Q: The target is the bacterial addiction module toxin RelE: MTQPLIVRAEAEADLAASKLWYDEQHEGLGARFVEEVDATFRRIEANPMAFSFVRGKLRRALVQRFPFGVFYVLTEPHIVVAAVLHAARDPRLWGKRQGAAR

The starting binder is a nanobody: QVQLVESGGGLVQPGGSLRLSCAASGITSPSYNIGWYRQAPGKQRELVARSTIRILTNYADSVKGRFTISRDNDKSTVYLQMNSLKPEDTAVYYCNIEVLYDDSDDVEESWGQGTQVTVSS

Structure prediction before any mutation:
């Protein structure tokens, strides 16, 4: 059974902002970015443990063709996407997106 | 508690259209998935359409190009627009919401009571 995936509102906002930015660079580029992020969500769903930890429980799956990562935690039975950020972003910023208490 | 009420089902001829609505109350987090599932007699419940985020949707192959999921954030309402309906679309349709709360990694799942869609000449 695939674990259901849910995206935090902050990660959705990041994705929407990045999509807009790419569309401003080249018409249609934002849609391609979103397609690659969606494909990354599908790869995580297919094998949630396949991707390496980057900090604590936080894992990162790299988005193909774009310099972004999908950052997530596994919370049985769910996959929680905490961020969609440039892959080289400072891990300290990610702590604010794992939950209110972190 | 999240409560869901579906509406918009009914009897329609092949080729017709229906729009299902799912009114949600009690959502206290901006982080939630929405989806529509259906169950025909003698079959297992199956995914029809799911929105992981507003700009990413997933459809069953059998409904792609004919059905569209959407949401109205102001009214906390989820829609399923069903066009070019076929007899094989006959089923009870259920709304599903999964809510992620800010103070935990836990997800709360809620289901509606279902609304019958019948496609027959």
């Amino acid at each position: 059974m695939t674990q259901p995936l849910i995206v935090r509102a902050e990660a959705e906002a990041d994705l929407a902002a990045s999509k807009l930015w790419y569309d401003e660079q080249h018409e249609g580029l934002g849609a391609r970015f979103v397609e690659e992020v969606d494909a990354t969500f599908r790869r995580i769903e297919a094998n949630p443990m396949a991707f390496s930890f980057v900090r604590g429980k936080l894992r990162r799956a790299l988005v193909q063709r774009f310099p972004f990562g999908v950052f997530y935690v596994l919370t049985e039975p769910h996959i929680v996407v905490a961020a969609v950020l440039h892959a080289a972003r400072d891990p300290r910023l990610w702590g604010k997106r794992q939950g209110a208490a972190r | 508690q999240v409560q869901l009420v579906e509406s918009g089902g009914g009897l329609v001829q092949p080729g017709g259209s229906l729009r299902l609505s799912c009114a949600a109350s009690g959502i206290t987090s901006p982080s939630y998935n929405i989806g529509w599932y259906r169950q025909a007699p003698g079959k297992q419940r199956e995914l029809v359409a799911r929105s992981t985020i507003r700009i990413l949707t997933n459809y069953a192959d059998s409904v792609k190009g004919r059905f569209t999921i959407s949401r109205d954030n102001d009214k906390s309402t989820v829609y399923l627009q069903m066009n070019s309906l076929k007899p094989e679309d006959t089923a009870v349709y259920y709304c599903n919401i999964e809510v992620l709360y800010d103070d935990s990694d836990d997800v709360e799942e809620s289901w509606g009571q279902g609304t019958q869609v019948t496609v027959s000449s």

Where do they meet?

A: The site spans RelE's strand L5 to V7, the adjoining R8, strand residues H78 and V80, and a helical face bearing E12, L15, V34, D38 and F41. Numbering is sequential along each chain, not by an antibody scheme. Every structure and binding effect here is computed, not measured.

Q: The first round is T52I in CDR2, where threonine rests on target V7. Does the binder become less sticky?

A: No, it is predicted to become stickier, and this variant becomes the parent sequence. Isoleucine keeps the V7 contact and probably suits that nonpolar neighbour better, although binder R50 loses its hydrogen bond to target L5's backbone.

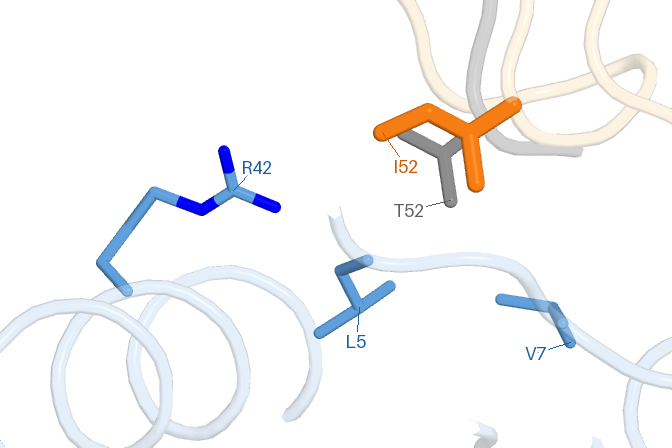
T52I beside target L5, V7 and R42, with the old side chain gray, the new one orange and target residues blue. In every panel, a dashed line is a polar contact in that particular model; some don't hold up in repeat predictions, and the text doesn't count them.

Q: Binder R54 hydrogen-bonds through its backbone to target E12. Is the R54E variant a weaker or stronger partner?

A: Far stronger in the prediction, so the mutation stays. Glutamate only grazes E12, but binder I52, E98 and S104 gain contacts with target L5, H78 and R8, respectively. The benefit may be indirect, since local charge doesn't explain it.

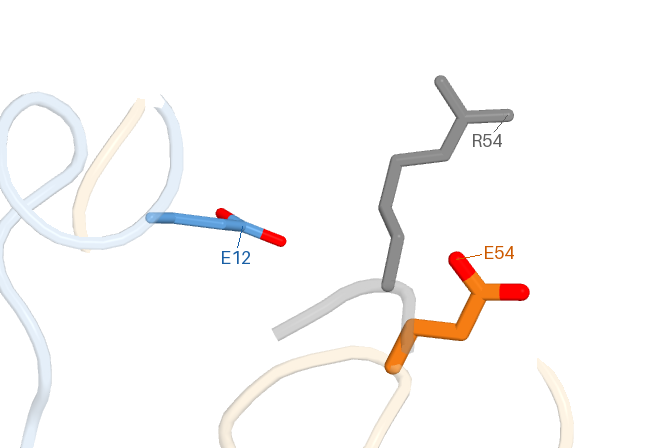
R54E beside target E12.

Q: In CDR3, D102 lies near the like charge of target E10. What happens to affinity with D102E?

A: Predicted affinity falls, so the parent sequence stands. Glutamate gains a salt bridge to target R8 and a hydrogen bond to A9's backbone. However, binder S31 and Y101 lose contact with R8, and binder E98 stops packing against target H78, which may outweigh the gains.

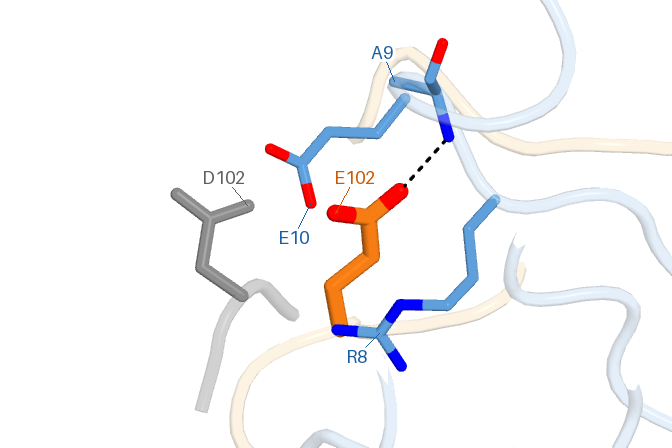
D102E with target R8, A9 and E10.

Q: Binder I55 lies against target L15 and V34. Does I55L make the binder less sticky?

A: Yes, much less in the model, and it is dropped. Leucine keeps V34 but loses L15, and CDR3 loses backbone hydrogen bonds to target R8. Side-chain branching seems to matter in this pose.

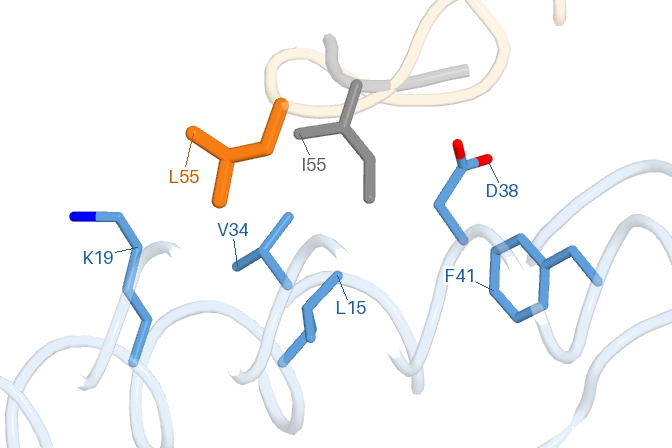
I55L near target L15, V34 and F41.

Q: Binder I52 touches target L5 and V7, and binder L56 touches target F41. Is I52T with L56G a weaker or stronger partner?

A: Far weaker, by prediction, and neither is kept. No reliable pose emerges. Stripping nonpolar surface from CDR2 is a plausible cause, but the two effects can't be separated.

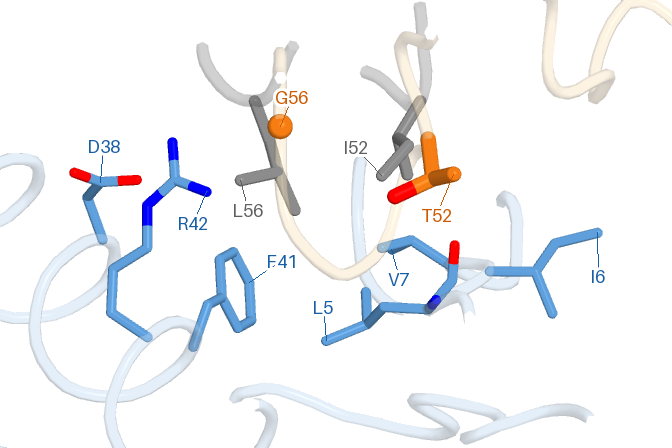
L56G and I52T laid onto the earlier design's pose, near target L5, V7 and F41.

Q: What happens to affinity with L56I plus E98H? Binder L56 meets target F41, while E98 in CDR3 hydrogen-bonds to target H78.

A: Computed affinity rises, and both join the parent sequence. The pose shifts: I56 nestles among target L15, V34, D38 and F41, H98 meets target P4 and I6, and binder R50 forms a salt bridge with target E45. Broader packing may explain the gain, though neither mutation can be credited alone.

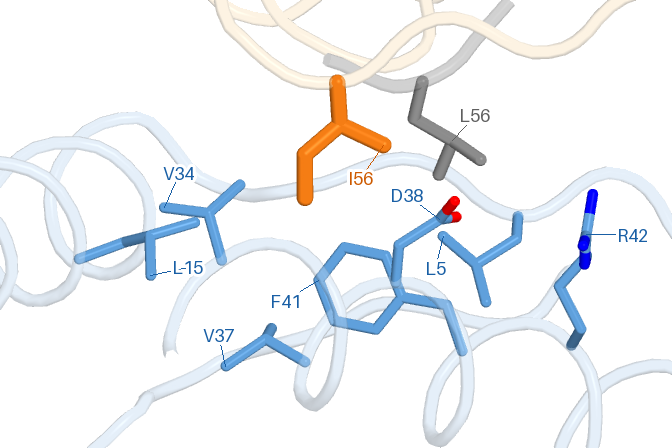
L56I among target L15, V34, D38 and F41.

Q: With I56 in that helical patch, does I56Y make the binder less sticky?

A: Yes, far less is predicted, so isoleucine stays. Tyrosine leaves target L15 and V34 for L5, R42 and E45, hydrogen-bonding to the last, while binder R50 loses its salt bridge. The ring may be too bulky for isoleucine's place.

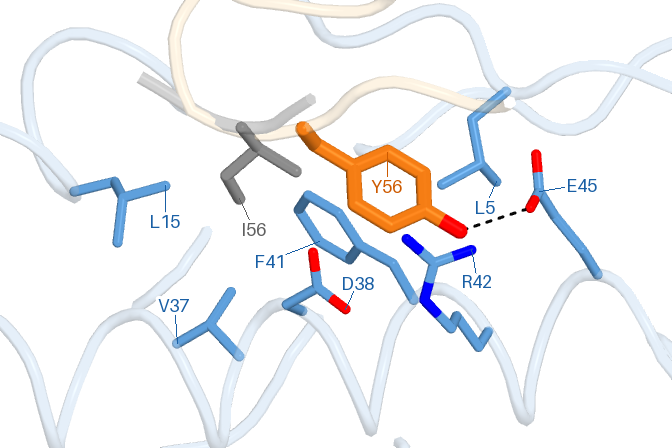
I56Y near target L5, F41, R42 and E45.

Q: Binder I55 now touches target L15, and V107 in CDR3 touches target I6 and H78. Is I55L with V107I a weaker or stronger partner?

A: Apparently neither, in the model, so the parent sequence stands. L55 moves to target A16 and K19, while I107 keeps valine's contacts. The shifted pose, or V107I, may offset leucine's earlier cost.

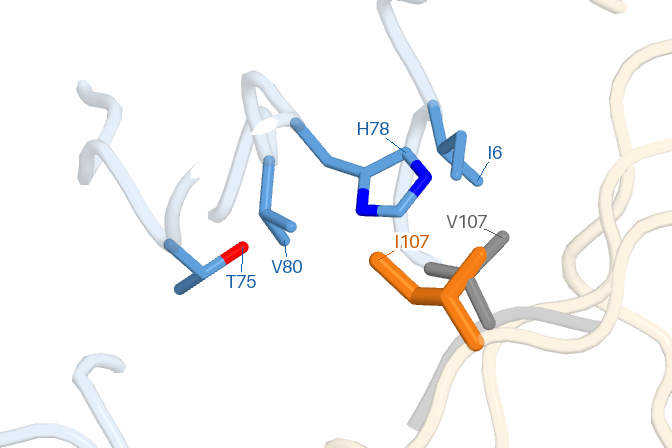
V107I beside target I6, T75, H78 and V80.

Q: What happens to affinity when V107I accompanies D102E instead? Binder D102 now only brushes target R8 and A9.

A: Predicted affinity holds steady, and neither is adopted. I107 again meets target I6 and H78, and E102 forms a salt bridge with R8. Binder L100 loses target V80, perhaps cancelling any gain.

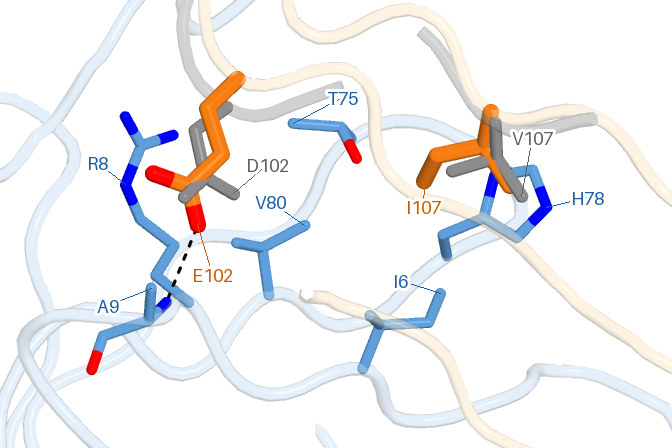
V107I and D102E with target I6, R8, A9 and H78.

Q: Binder I52 now leans on target F41. Does I52L make the binder less sticky?

A: No, it is modelled as about equally sticky, and I52 remains. Leucine reaches target L5 and V7 as well as F41, suggesting that either aliphatic side chain serves.

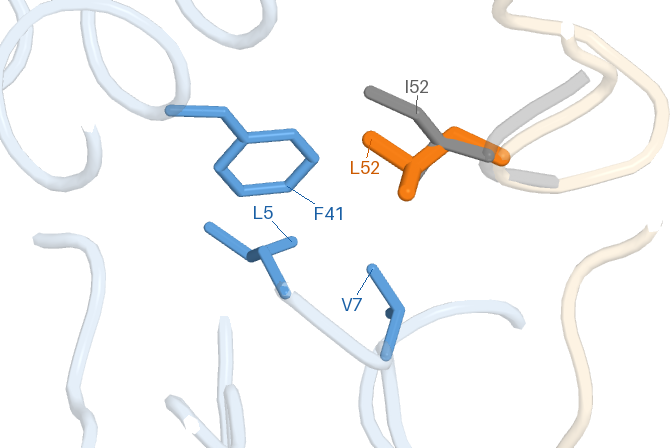
I52L with target L5, V7 and F41.

Q: In CDR1, N33 hydrogen-bonds to target L5's backbone, while binder I55 touches target L15. Is N33G with I55N a weaker or stronger partner?

A: Much weaker, the prediction suggests, so both are discarded. Glycine has no side chain to make that bond, and polar N55 merely skims target K19 and V34. Either loss could be responsible.

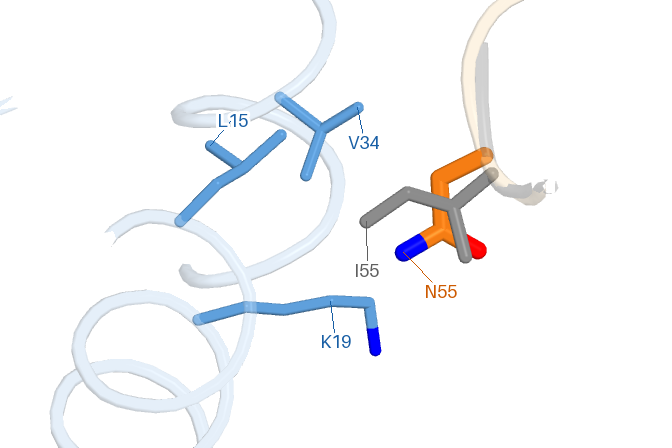
I55N near target L15, K19 and V34.

Q: In CDR3, D105 forms a salt bridge with target R8 and touches target A101. What happens to affinity with D105W?

A: Computed affinity hardly moves, so aspartate stays. Tryptophan spreads over target residues including R8, V73, T75 and V80, while binder D102 takes over the salt bridge. A wider footprint evidently need not help.

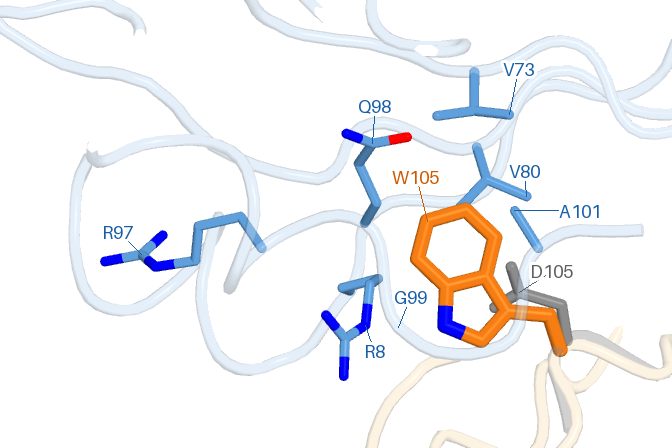
D105W near target R8, V73, V80 and A101.

Q: Suppose D105W comes with I53P, where the CDR2 isoleucine contacts target V7 and E12. Is the binder less sticky?

A: Yes, far less by prediction, and the pair is dropped. P53 touches target E12 and L15 but loses V7, while W105 meets R8, V73 and V80. Since D105W alone is neutral, proline is the likely cause, perhaps by constraining the loop.

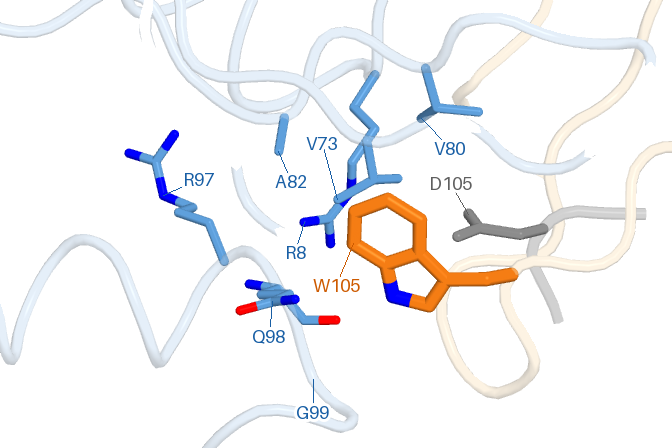
D105W near target R8, V73 and V80.

Q: In CDR3, L100 sits against target I6, R8 and V80. Is L100F a weaker or stronger partner?

A: Far weaker, as modelled, so leucine stays. Phenylalanine keeps I6 and R8 but loses V80, and binder D105 loses its salt bridge. The rigid ring probably fits this strand surface poorly.

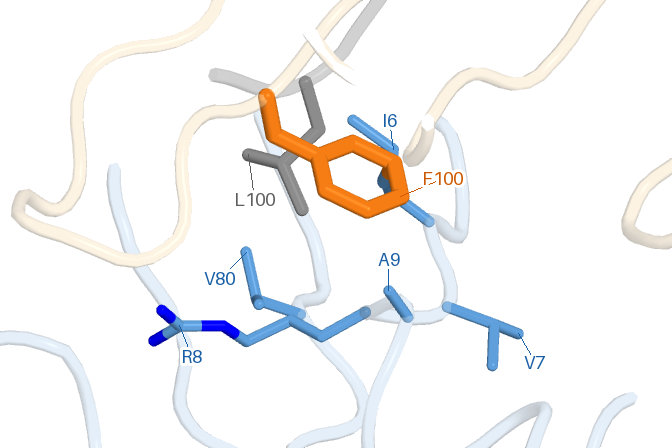
L100F beside target I6, R8 and V80.

Q: What happens to affinity with D102G, given that the aspartate scarcely reaches target R8 and A9?

A: It is expected to hold steady, and the parent sequence stands. Glycine makes no lasting target contact, suggesting that this side chain contributes little.

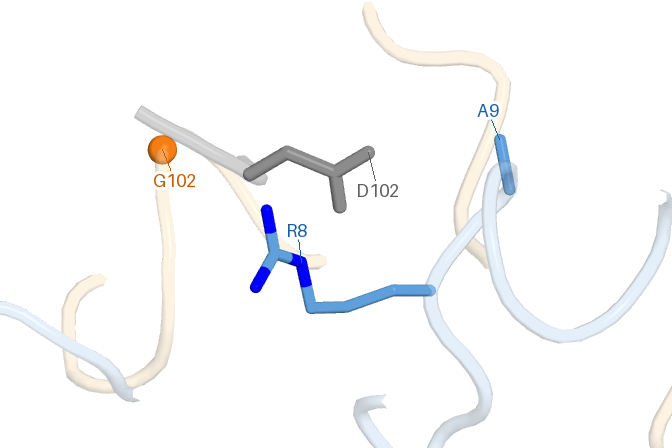
D102G near target R8 and A9.

Q: In CDR1, Y32 only grazes target I6. Does Y32P make the binder less sticky?

A: Yes, less sticky in the model, so it is rejected. Proline has no stable target contact, binder S31 trades its hydrogen bond with target A9 for one with E12, and binder I56 loses target L15. Proline may reshape the loop.

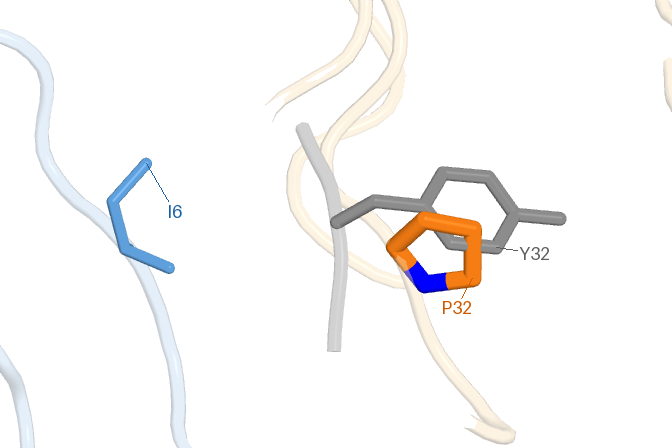
Y32P near target I6.

Q: Binder I56 contacts target L15, V34, D38 and F41, while S104 in CDR3 has no regular partner. Is I56F with S104N weaker or stronger?

A: Predicted binding is far weaker, and neither is kept. F56 retains those neighbours and adds target V37, but binder I52 loses F41, and N104 stays unengaged. Crowding by the ring would echo I56Y, though S104N isn't excluded.

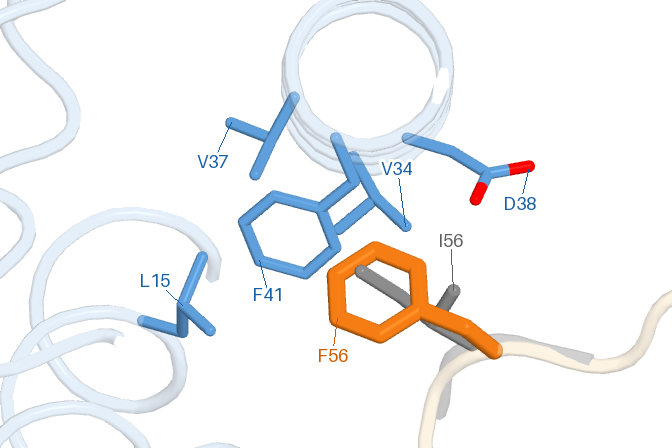
I56F among target L15, V34, V37, D38 and F41.

Q: In CDR3, D103 just brushes target A100. What happens to affinity with D103N?

A: Modelled affinity stays about level, so D103 remains. Asparagine finds no steady partner, and the charge here seems dispensable.

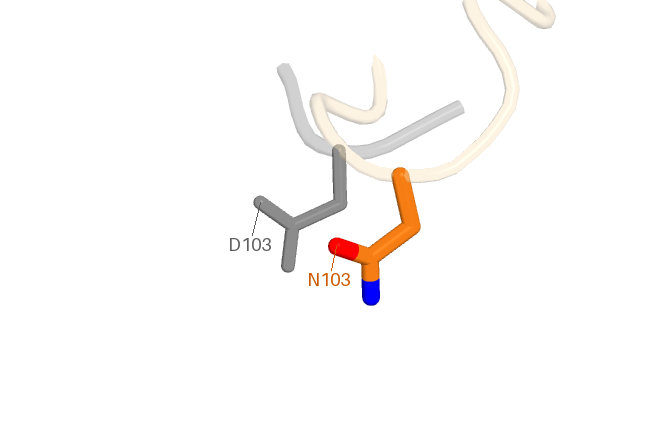
D103N, with no target residue close enough to draw.

Q: Binder I53 rests on target V7 and E12. Does I53V make the binder less sticky?

A: No, about equally sticky by prediction, and the parent sequence stands. Valine keeps both contacts, so isoleucine's extra carbon appears unnecessary.

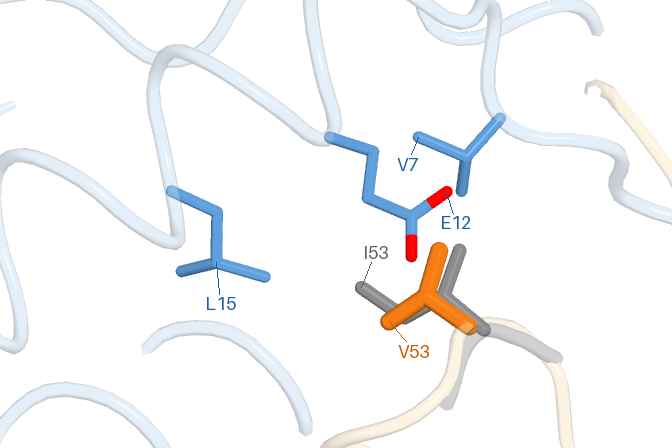
I53V with target V7, E12 and L15.

Q: Which design comes out best overall?

A: The one carrying T52I, R54E, L56I and E98H, predicted to bind far better than the start, with a confidently modelled interface: QVQLVESGGGLVQPGGSLRLSCAASGITSPSYNIGWYRQAPGKQRELVARSIIEIITNYADSVKGRFTISRDNDKSTVYLQMNSLKPEDTAVYYCNIHVLYDDSDDVEESWGQGTQVTVSS

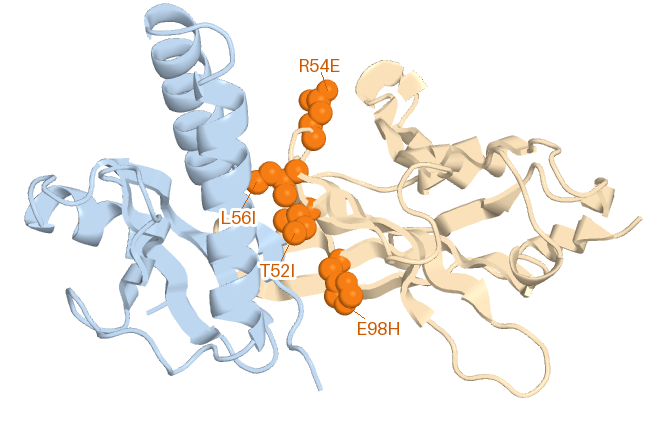
The final complex, with the target pale blue, the binder pale orange and side chains that differ from the start as orange spheres.

Q: What does this target want from a binder?

A: The predictions favor aliphatic CDR2 side chains against target V7, L15, V34 and F41: isoleucine or leucine at 52, isoleucine or valine at 53, and isoleucine at 55 and 56. They also prefer glutamate to arginine at 54, despite nearby target E12.

Along the strands, they favor binder L100 against target I6, R8 and V80, flanked by binder V107 and H98, the latter judged only alongside L56I. Polar links complete the modelled interface: binder S31 and N33 to the target's backbone, and binder R50, N58 and D105 to target E45, D38 and R8, respectively.

The predictions disfavor variants with aromatic rings at binder 56 or 100, proline at 32 or 53, or the paired mutations that strip side-chain contacts at 52 and 56 or at 33 and 55. Binder positions 102, 103 and 105 tolerate some change, but extra contacts there bring no predicted gain.